Antibody Fv variants against a DUF2635 domain-containing protein

Target, a DUF2635 domain-containing protein from Pseudomonadota: MRVYPAPGLLCRDPVKKDLLPESGRDVSDNDLFWQRRLADGDVVTTPPKSTSAVTSATFRSNDE

Starting Fv, with heavy (HC) and light (LC) chains each numbered sequentially: VH: QVQLVQSGAEVKKPGASVKVSCKAFGYTFTSYRMHWVRQAPGQGLEWVGWILPGNGRTRYAQKFQGRVTMTRDTSISTAYMELSRLRSDDTAVYYCARNRNIEYEEFDSWGQGTMVTVSS VL: DIQMTQSPSSVSASVGDRVTIACQASQYIYDLLNWYQQRPGKAPQLLIYAAENLESGVPSRFSGSGSGTDFTLTINSLQPEDFATYYCQQTYGSLLTFGGGTKLEIK

The predicted pose of the binder on its target:
């Protein structure tokens, strides 16, 4: 399956050690990490619509 | 600095409900998942579920599905966990914990814990 | 769900000893494993995240290693404040699960 970051979220790939690109990434359908990201709403399988130019909130941050 | 302050100890009878609060300080409350973890006396840690305060989305461990409800009030930076139909094996310390990173899901800050005692 | 087998369940050691605590996952979890310390009567505290990354403020005598299914927490030169219970946590599977804990006691 191809996965995309949900609008307004940052999702790191634990294998590649980078941010999941907005253009998406092909991942195994059987990968439990990505299946949980999908179930939890952190990623989507349909390319996000281009209406996210005005994002008022971030649901995830690495700020300490 | 990040700090989580929980409500005080509760004593309940079987069949009742309990609602534990967790007030967040020192960070953007809406941006980080808040997890709940419990620990029965002398036992290990058990994950209960999480809430994302920004949108109210939740995920519960299957064991608690149908008995637990997690909510929040963003105006006072406070998360809540309510457990219904209590039984004696729900006696535990209940912790709230902040999830810092989605990919690692490390809990970098914990509340002090709330003891919930369920006894007849 | 992924089962975490933590061993030993308890260990007795002396100040200055080197202690190794193990966690084994029932399936491959990459490096998605965290370690927590819980002193008696206190909330757990993060020690190590993503198998080997030491949390800020944690003494360098703590270290984590491993990937895949087998992970270790090592404490070099044990100190009196290190007598606590240690938990691993996997974050790869459908739900989060903790190991059963390892109680580190003074000999």
């Amino acid at each position: 399956m191809r996965v995309y970051p949900a609008p307004g979220l940052l999702c790191r790939d634990p294998v590649k050690k980078d941010l999941l690109p907005e253009s998406g990434r092909d991942v195994s359908d059987n990968d439990l990490f990505w299946q949980r990201r999908l179930a939890d709403g952190d990623v989507v399988t349909t390319p996000p619509k281009s209406t996210s130019a005005v994002t008022s909130a971030t649901f995830r941050s690495n700020d300490e | 600095q990040v700090q989580l302050v929980q409500s005080g100890a509760e004593v309940k009878k079987p069949g009742a409900s309990v609602k534990v609060s967790c007030k967040a300080f020192g960070y953007t409350f809406t941006s980080y998942r808040m997890h709940w973890v419990r620990q029965a006396p002398g036992q290990g840690l058990e994950w209960v579920g999480w809430i994302l305060p920004g949108n109210g989305r939740t995920r519960y461990a299957q064991k608690f599905q149908g008995r637990v409800t997690m909510t929040r009030d963003t105006s006072i930076s406070t998360a809540y966990m309510e457990l219904s139909r209590l039984r004696s094996d729900d006696t535990a310390v209940y912790y709230c914990a902040r999830n810092r990173n989605i990919e690692y899901e490390e809990f970098d800050s914990w509340g002090q814990g709330t003891m919930v005692t369920v006894s007849s | 769900d992924i089962q975490m087998t933590q061993s030993p369940s308890s260990v007795s050691a002396s100040v200055g000893d080197r202690v190794t605590i193990a966690c084994q996952a029932s399936q491959y979890i990459y490096d998605l494993l965290n370690w927590y310390q819980q002193r008696p009567g206190k909330a757990p505290q993060l020690l190590i995240y993503a198998a080997e990354n030491l949390e800020s403020g944690v003494p360098s005598r703590f270290s984590g290693s491993g990937s895949g299914t087998d992970f270790t927490l090592t404490i070099n030169s044990l100190q009196p404040e290190d007598f606590a219970t240690y938990y691993c946590q996997q974050t790869y599977g459908s739900l989060l699960t903790f190991g059963g804990g390892t109680k580190l006691e003074i000999k």

All structures, and all judgments of whether binding rises, falls or holds, are computed rather than measured.

Trial 1. HC Tyr32Phe removes the hydroxyl from a ring that only grazes target Phe59 and Glu64. Predicted stability is about the same, and the starting design remains the running best. The phenylalanine brushes target Arg60 and Glu64, suggesting a peripheral position where the hydroxyl adds little.

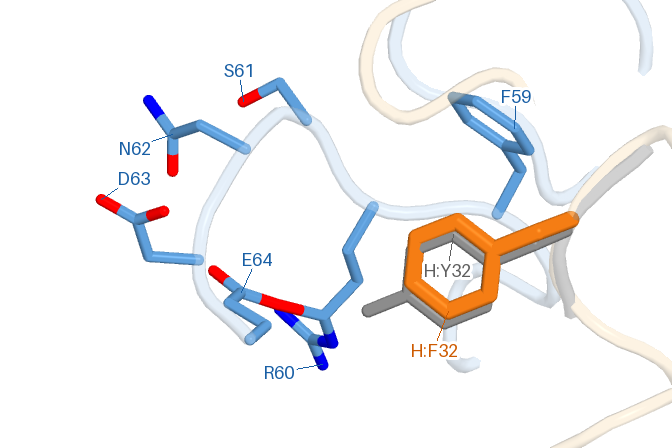
HC Tyr32Phe with target Phe59 through Glu64, showing the old side chain in gray, the new one in orange and target residues in blue. In every panel, a dashed line is a polar contact in that particular model; the text follows the consensus of the predictions, so the two can differ.

Trial 2. HC Asn55Tyr is paired with LC Asp31Gly. The asparagine has no lasting contact, while the aspartate forms a salt bridge with target Lys17. The calculation is indifferent, so neither replacement is kept. Neither new residue engages the target, which suggests that the bridge is dispensable.

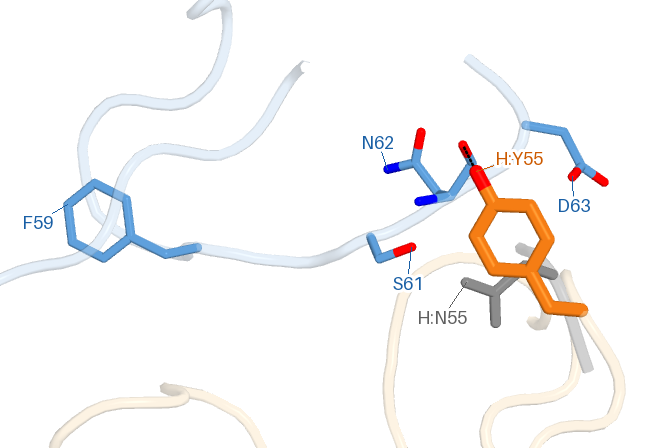
HC Asn55Tyr with target Phe59, Ser61, Asn62 and Asp63.

Trial 3. LC Thr91Ser and LC Gly93Asp alter residues whose backbones hydrogen-bond to target Arg36. The pair is predicted to destabilize the complex and is dropped. No reliable bound structure emerges, so the new contacts are unknown. Either replacement might distort the loop that presents its backbone to the arginine.

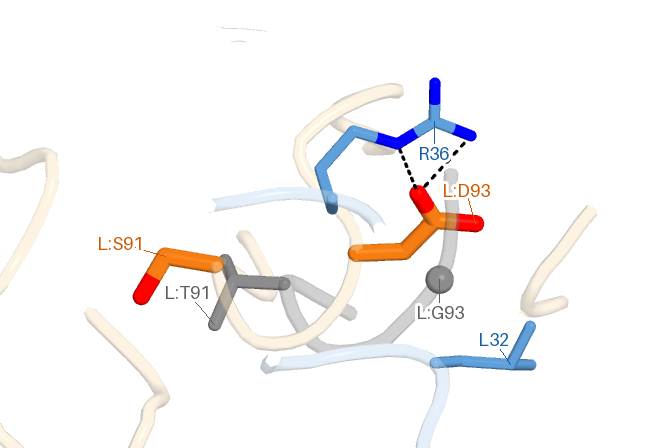
LC Thr91Ser and LC Gly93Asp with target Leu32 and Arg36.

Trial 4. HC Arg57Asn accompanies HC Asn99Phe. The arginine hydrogen-bonds to the backbone of target Asp40, and the original asparagine skims target Arg60. The variant is computed to be about level with the running best and is set aside. Neither new residue holds a contact, and the binding geometry shifts. HC Ile102 and HC Glu103 lose packing, while LC Tyr30 gains target Pro14 and LC Asp31 bridges to target Arg12, possibly in compensation.

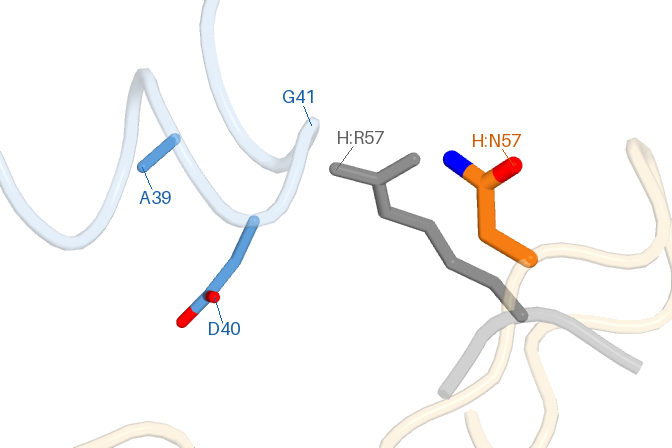
HC Arg57Asn with target Ala39, Asp40 and Gly41.

Trial 5. The replacements are HC Arg100Met and HC Ile102Val. The arginine lightly touches the target's C-terminal tail, and the isoleucine rests against target Arg37, Asp42 and Arg60. Neither favored nor disfavored by the calculation, the pair is not kept. Methionine grazes target Arg60, and valine retains only Asp42, so the isoleucine's extra packing seems to be worth little.

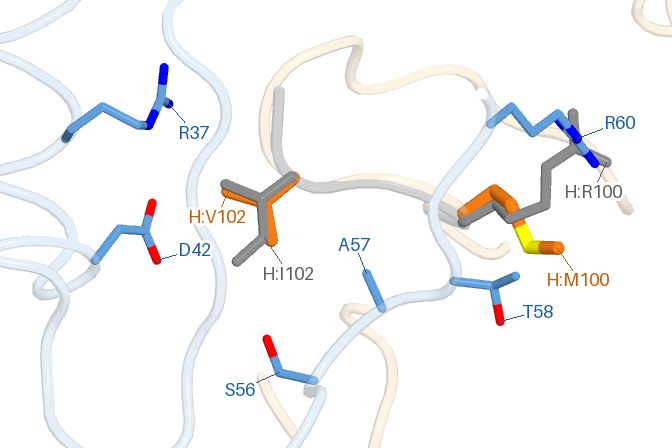
HC Arg100Met and HC Ile102Val with target Arg37, Asp42 and Arg60, the old binder overlaid on the new pose.

Trial 6. LC Tyr30His comes with LC Tyr92Ile. LC Tyr30 leans on target Val15, while LC Tyr92 lies against target Asp31, Leu32 and Phe33, hydrogen-bonding to that aspartate and the leucine's backbone. Predicted stability holds, and the running best stays. Histidine keeps target Val15, and isoleucine keeps target Leu32 and Phe33, although HC Ile102 and HC Glu105 lose contacts with target Arg37. The tyrosine's hydrogen bonds appear inessential.

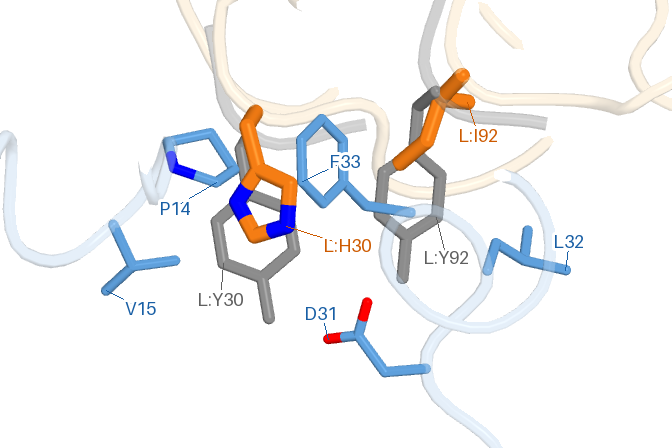
LC Tyr30His and LC Tyr92Ile with target Val15, Asp31, Leu32 and Phe33.

Trial 7. HC Asn55Phe changes a residue with no steady partner, and LC Tyr92Trp enlarges the ring lying against target Asp31, Leu32 and Phe33. The calculation disfavors the combination, which is discarded. The variant cannot be placed on the target with confidence. Since HC position 55 tolerates tyrosine in trial 2, crowding by the tryptophan is the likelier cause, though it is not tested alone.

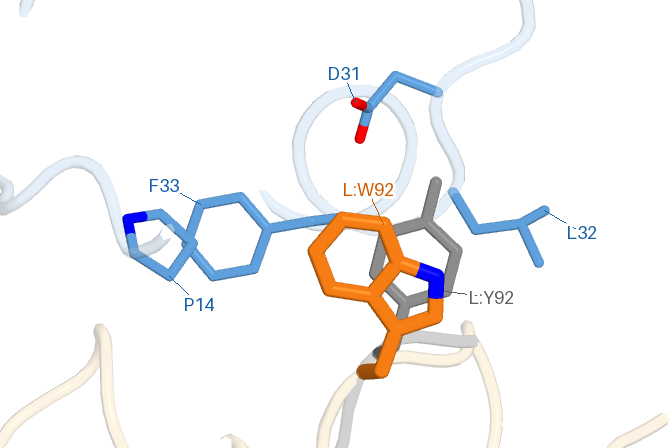
LC Tyr92Trp with target Pro14, Asp31, Leu32 and Phe33.

Trial 8. HC Arg33His and HC Arg57Gln replace arginines that hydrogen-bond to the backbone of target Asp40. HC Arg33 also forms a salt bridge with target Asp42 and sits near the like charge of target Arg37. Together they are predicted to destabilize the complex, and both are dropped. The bound arrangement is uncertain. Trial 4 tolerates losing HC Arg57, so suspicion falls on HC position 33, where a shorter, mostly neutral histidine is unlikely to sustain the bridge.

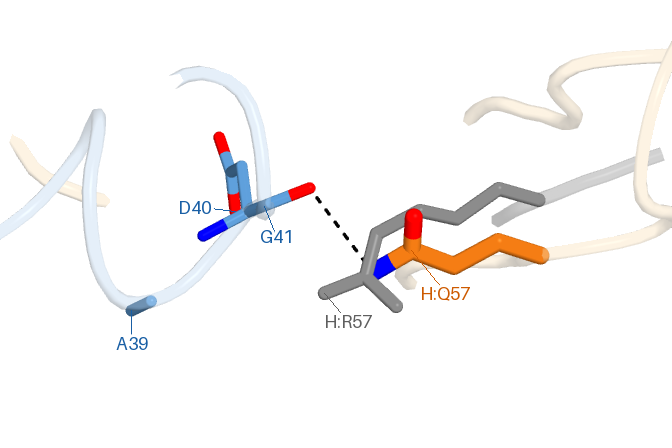
HC Arg57Gln with target Ala39, Asp40 and Gly41.

Trial 9. HC Glu106Ala is combined with LC Leu96Trp. The glutamate has no persistent contact, and the leucine sits against target Arg36. This pair is predicted to stabilize the complex greatly and is carried into the running best. Tryptophan stays on Arg36, while alanine makes no steady contact. HC Glu103 leaves target Phe33, meets target Leu19 and pairs backbones with target Leu10, and HC Tyr104 settles on target Arg12. HC Glu105 is no longer close to the like charge of target Asp40, and LC Asp31 loses target Lys17. A broad indole may suit the arginine, and removing a negative charge may help near an acidic patch, but the effects cannot be separated.

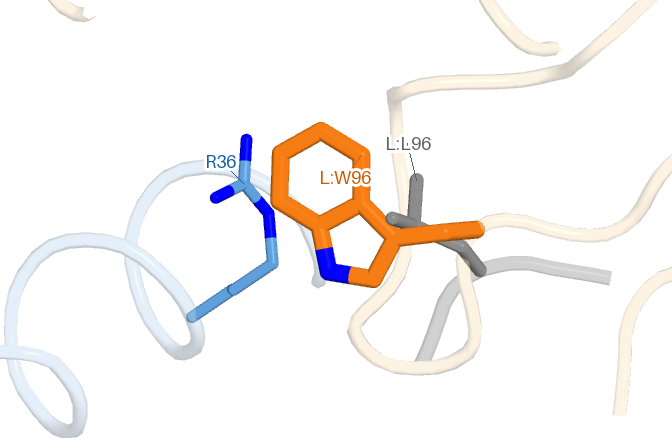
LC Leu96Trp with target Arg36.

Trial 10. HC Asn99Glu changes a residue without a steady contact, and LC Leu32Phe changes one nestled against target Pro14 and Phe33. Favored by the calculation, the variant becomes the running best. Phenylalanine keeps those partners and adds target Arg12, while glutamate finds no stable partner. The backbones of HC Glu103 and LC Thr91 gain hydrogen bonds to target Arg12 and Arg37, respectively, as HC Arg33 and HC Arg59 lose theirs to the target backbone. The ring plausibly covers this surface more fully, although neither replacement is isolated.

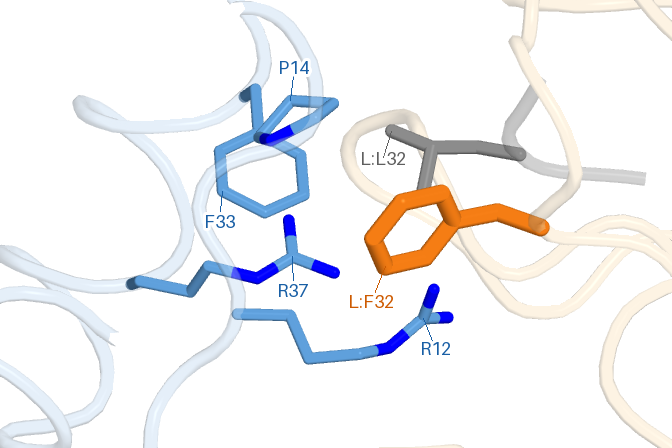
LC Leu32Phe with target Arg12, Pro14, Phe33 and Arg37.

Trial 11. HC Arg57Asn is made alone. The arginine now rests on target Asp40 and hydrogen-bonds to the backbone there and at Ala39. The calculation finds essentially no difference, leaving the running best unchanged. Asparagine keeps none of these contacts, so they probably contribute little.

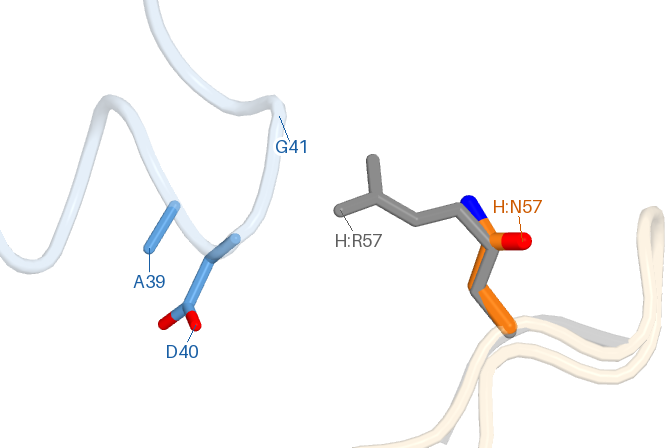
HC Arg57Asn with target Ala39, Asp40 and Gly41.

Trial 12. HC Glu103Leu is paired with LC Ala50Tyr. The glutamate lies along target Leu10 and Arg12, its backbone hydrogen-bonded to that arginine, which the alanine just reaches. A large destabilization is predicted, and the pair is rejected. Leucine contacts target Leu10 and Cys11, while the new tyrosine presses on target Arg12. That arginine gains a hydrogen bond from HC Tyr104 but loses its bond to HC position 103 and its salt bridge with LC Asp31. Lost negative charge, added bulk or both may upset its surroundings.

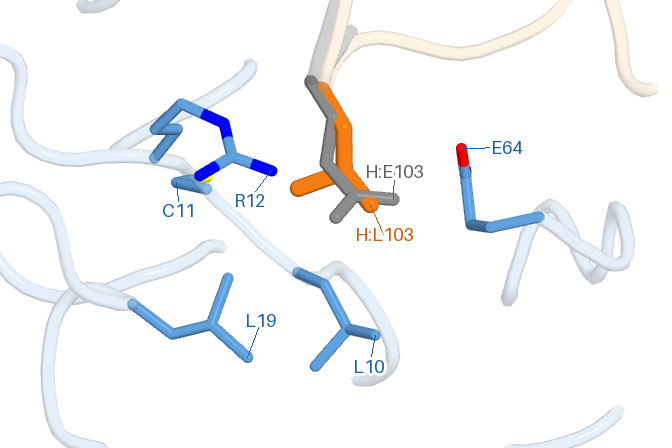
HC Glu103Leu with target Leu10, Cys11, Arg12 and Leu19, the old binder overlaid on the new pose.

Trial 13. HC Tyr104Arg replaces a ring that lies against target Arg12. It is strongly disfavored by the calculation and is not kept. The new arginine hardly reaches Arg12, the binder repositions, and HC Ile102 loses target Leu9, Cys11 and Asp42. The likely reason is that charge repulsion replaces a favorable aromatic contact with the target arginine.

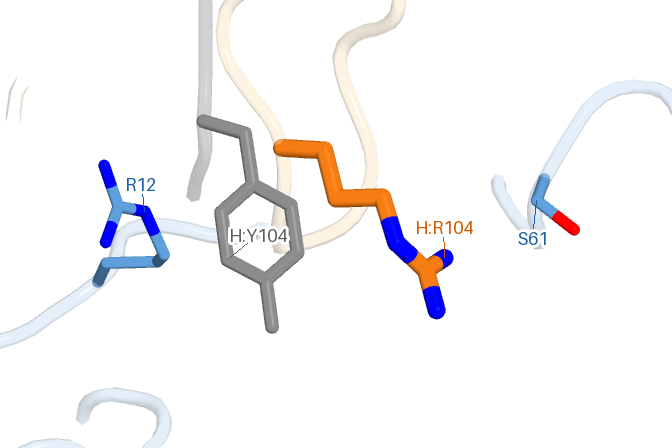
HC Tyr104Arg with target Arg12 and Ser61, the old binder overlaid on the new pose.

Trial 14. HC Arg57Lys alters the residue hydrogen-bonded to the backbone of target Ala39 and Asp40, and LC Tyr30Arg alters the ring covering target Pro14 and Val15. The pair is predicted to destabilize the complex severely, so the running best stands. There is no dependable structure to inspect. Given trial 11, LC Tyr30Arg is the stronger suspect, since it would put a charge on a nonpolar patch in a basic stretch of the target.

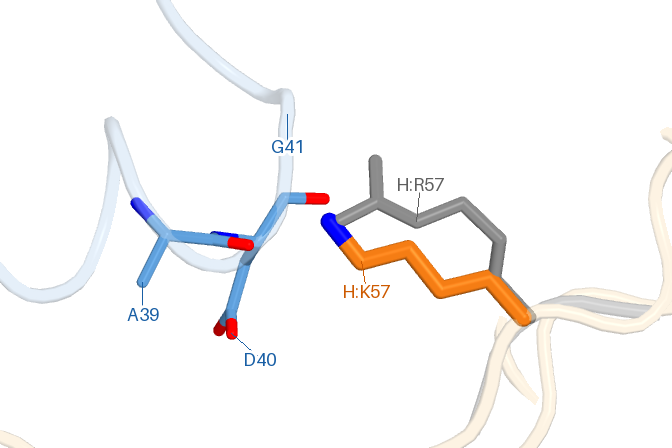
HC Arg57Lys with target Ala39, Asp40 and Gly41, the variant overlaid on the earlier design's pose.

Trial 15. HC Ile102Ser shrinks a side chain that now touches target Leu9, Leu10, Cys11 and Asp42. The replacement is predicted to stabilize the complex and joins the running best. Serine keeps target Leu9 and hydrogen-bonds to the Leu10 backbone. A small polar group probably suits this backbone edge better than isoleucine or valine, even though like charges now approach: HC Arg33 nears target Arg36, and HC Glu99 nears target Asp42.

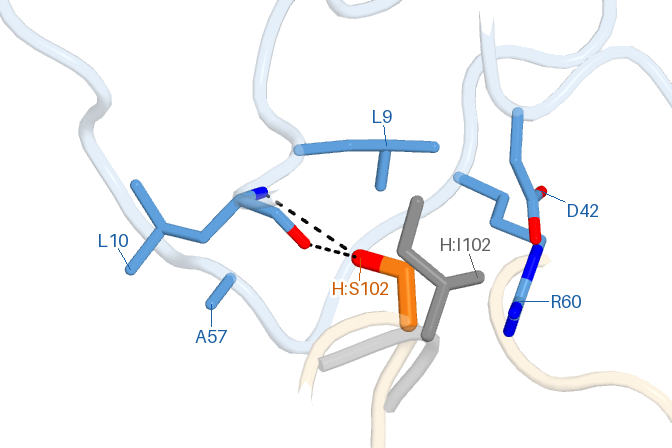
HC Ile102Ser with target Leu9, Leu10 and Asp42, the old binder overlaid on the new pose.

The best design overall carries HC Asn99Glu, Ile102Ser and Glu106Ala with LC Leu32Phe and Leu96Trp, and the calculation strongly favors it over the start.

Final Fv: VH: QVQLVQSGAEVKKPGASVKVSCKAFGYTFTSYRMHWVRQAPGQGLEWVGWILPGNGRTRYAQKFQGRVTMTRDTSISTAYMELSRLRSDDTAVYYCARERNSEYEAFDSWGQGTMVTVSS VL: DIQMTQSPSSVSASVGDRVTIACQASQYIYDFLNWYQQRPGKAPQLLIYAAENLESGVPSRFSGSGSGTDFTLTINSLQPEDFATYYCQQTYGSLWTFGGGTKLEIK

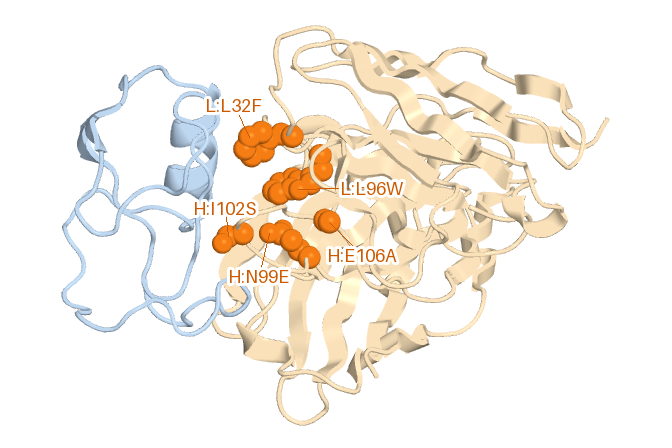
The whole final complex, with the target pale blue, the binder pale orange and side chains that differ from the start as orange spheres.

The predictions favor aromatic and acidic residues around the target's arginines. Target Arg12 is met by HC Tyr104, HC Glu103, LC Phe32 and LC Asp31. Target Arg36 is met by LC Trp96, HC Glu105 and the backbones of LC Thr91 and Gly93. The favored design also offers a small hydrogen-bonding residue, HC Ser102, to the target Leu10 backbone, and keeps HC Arg33 and Arg59 opposite target Asp42 and Asp40. Uncharged side chains at LC positions 30 and 92 cover target Pro14, Val15 and Phe33. Of these preferences, only those at HC positions 102 and 104 rest on single replacements.

The calculation argues most directly against arginine at HC position 104. Paired replacements also caution against arginine at LC position 30, tryptophan at LC position 92, disturbing LC positions 91 and 93, removing HC Arg33, and making HC position 103 nonpolar while enlarging LC position 50.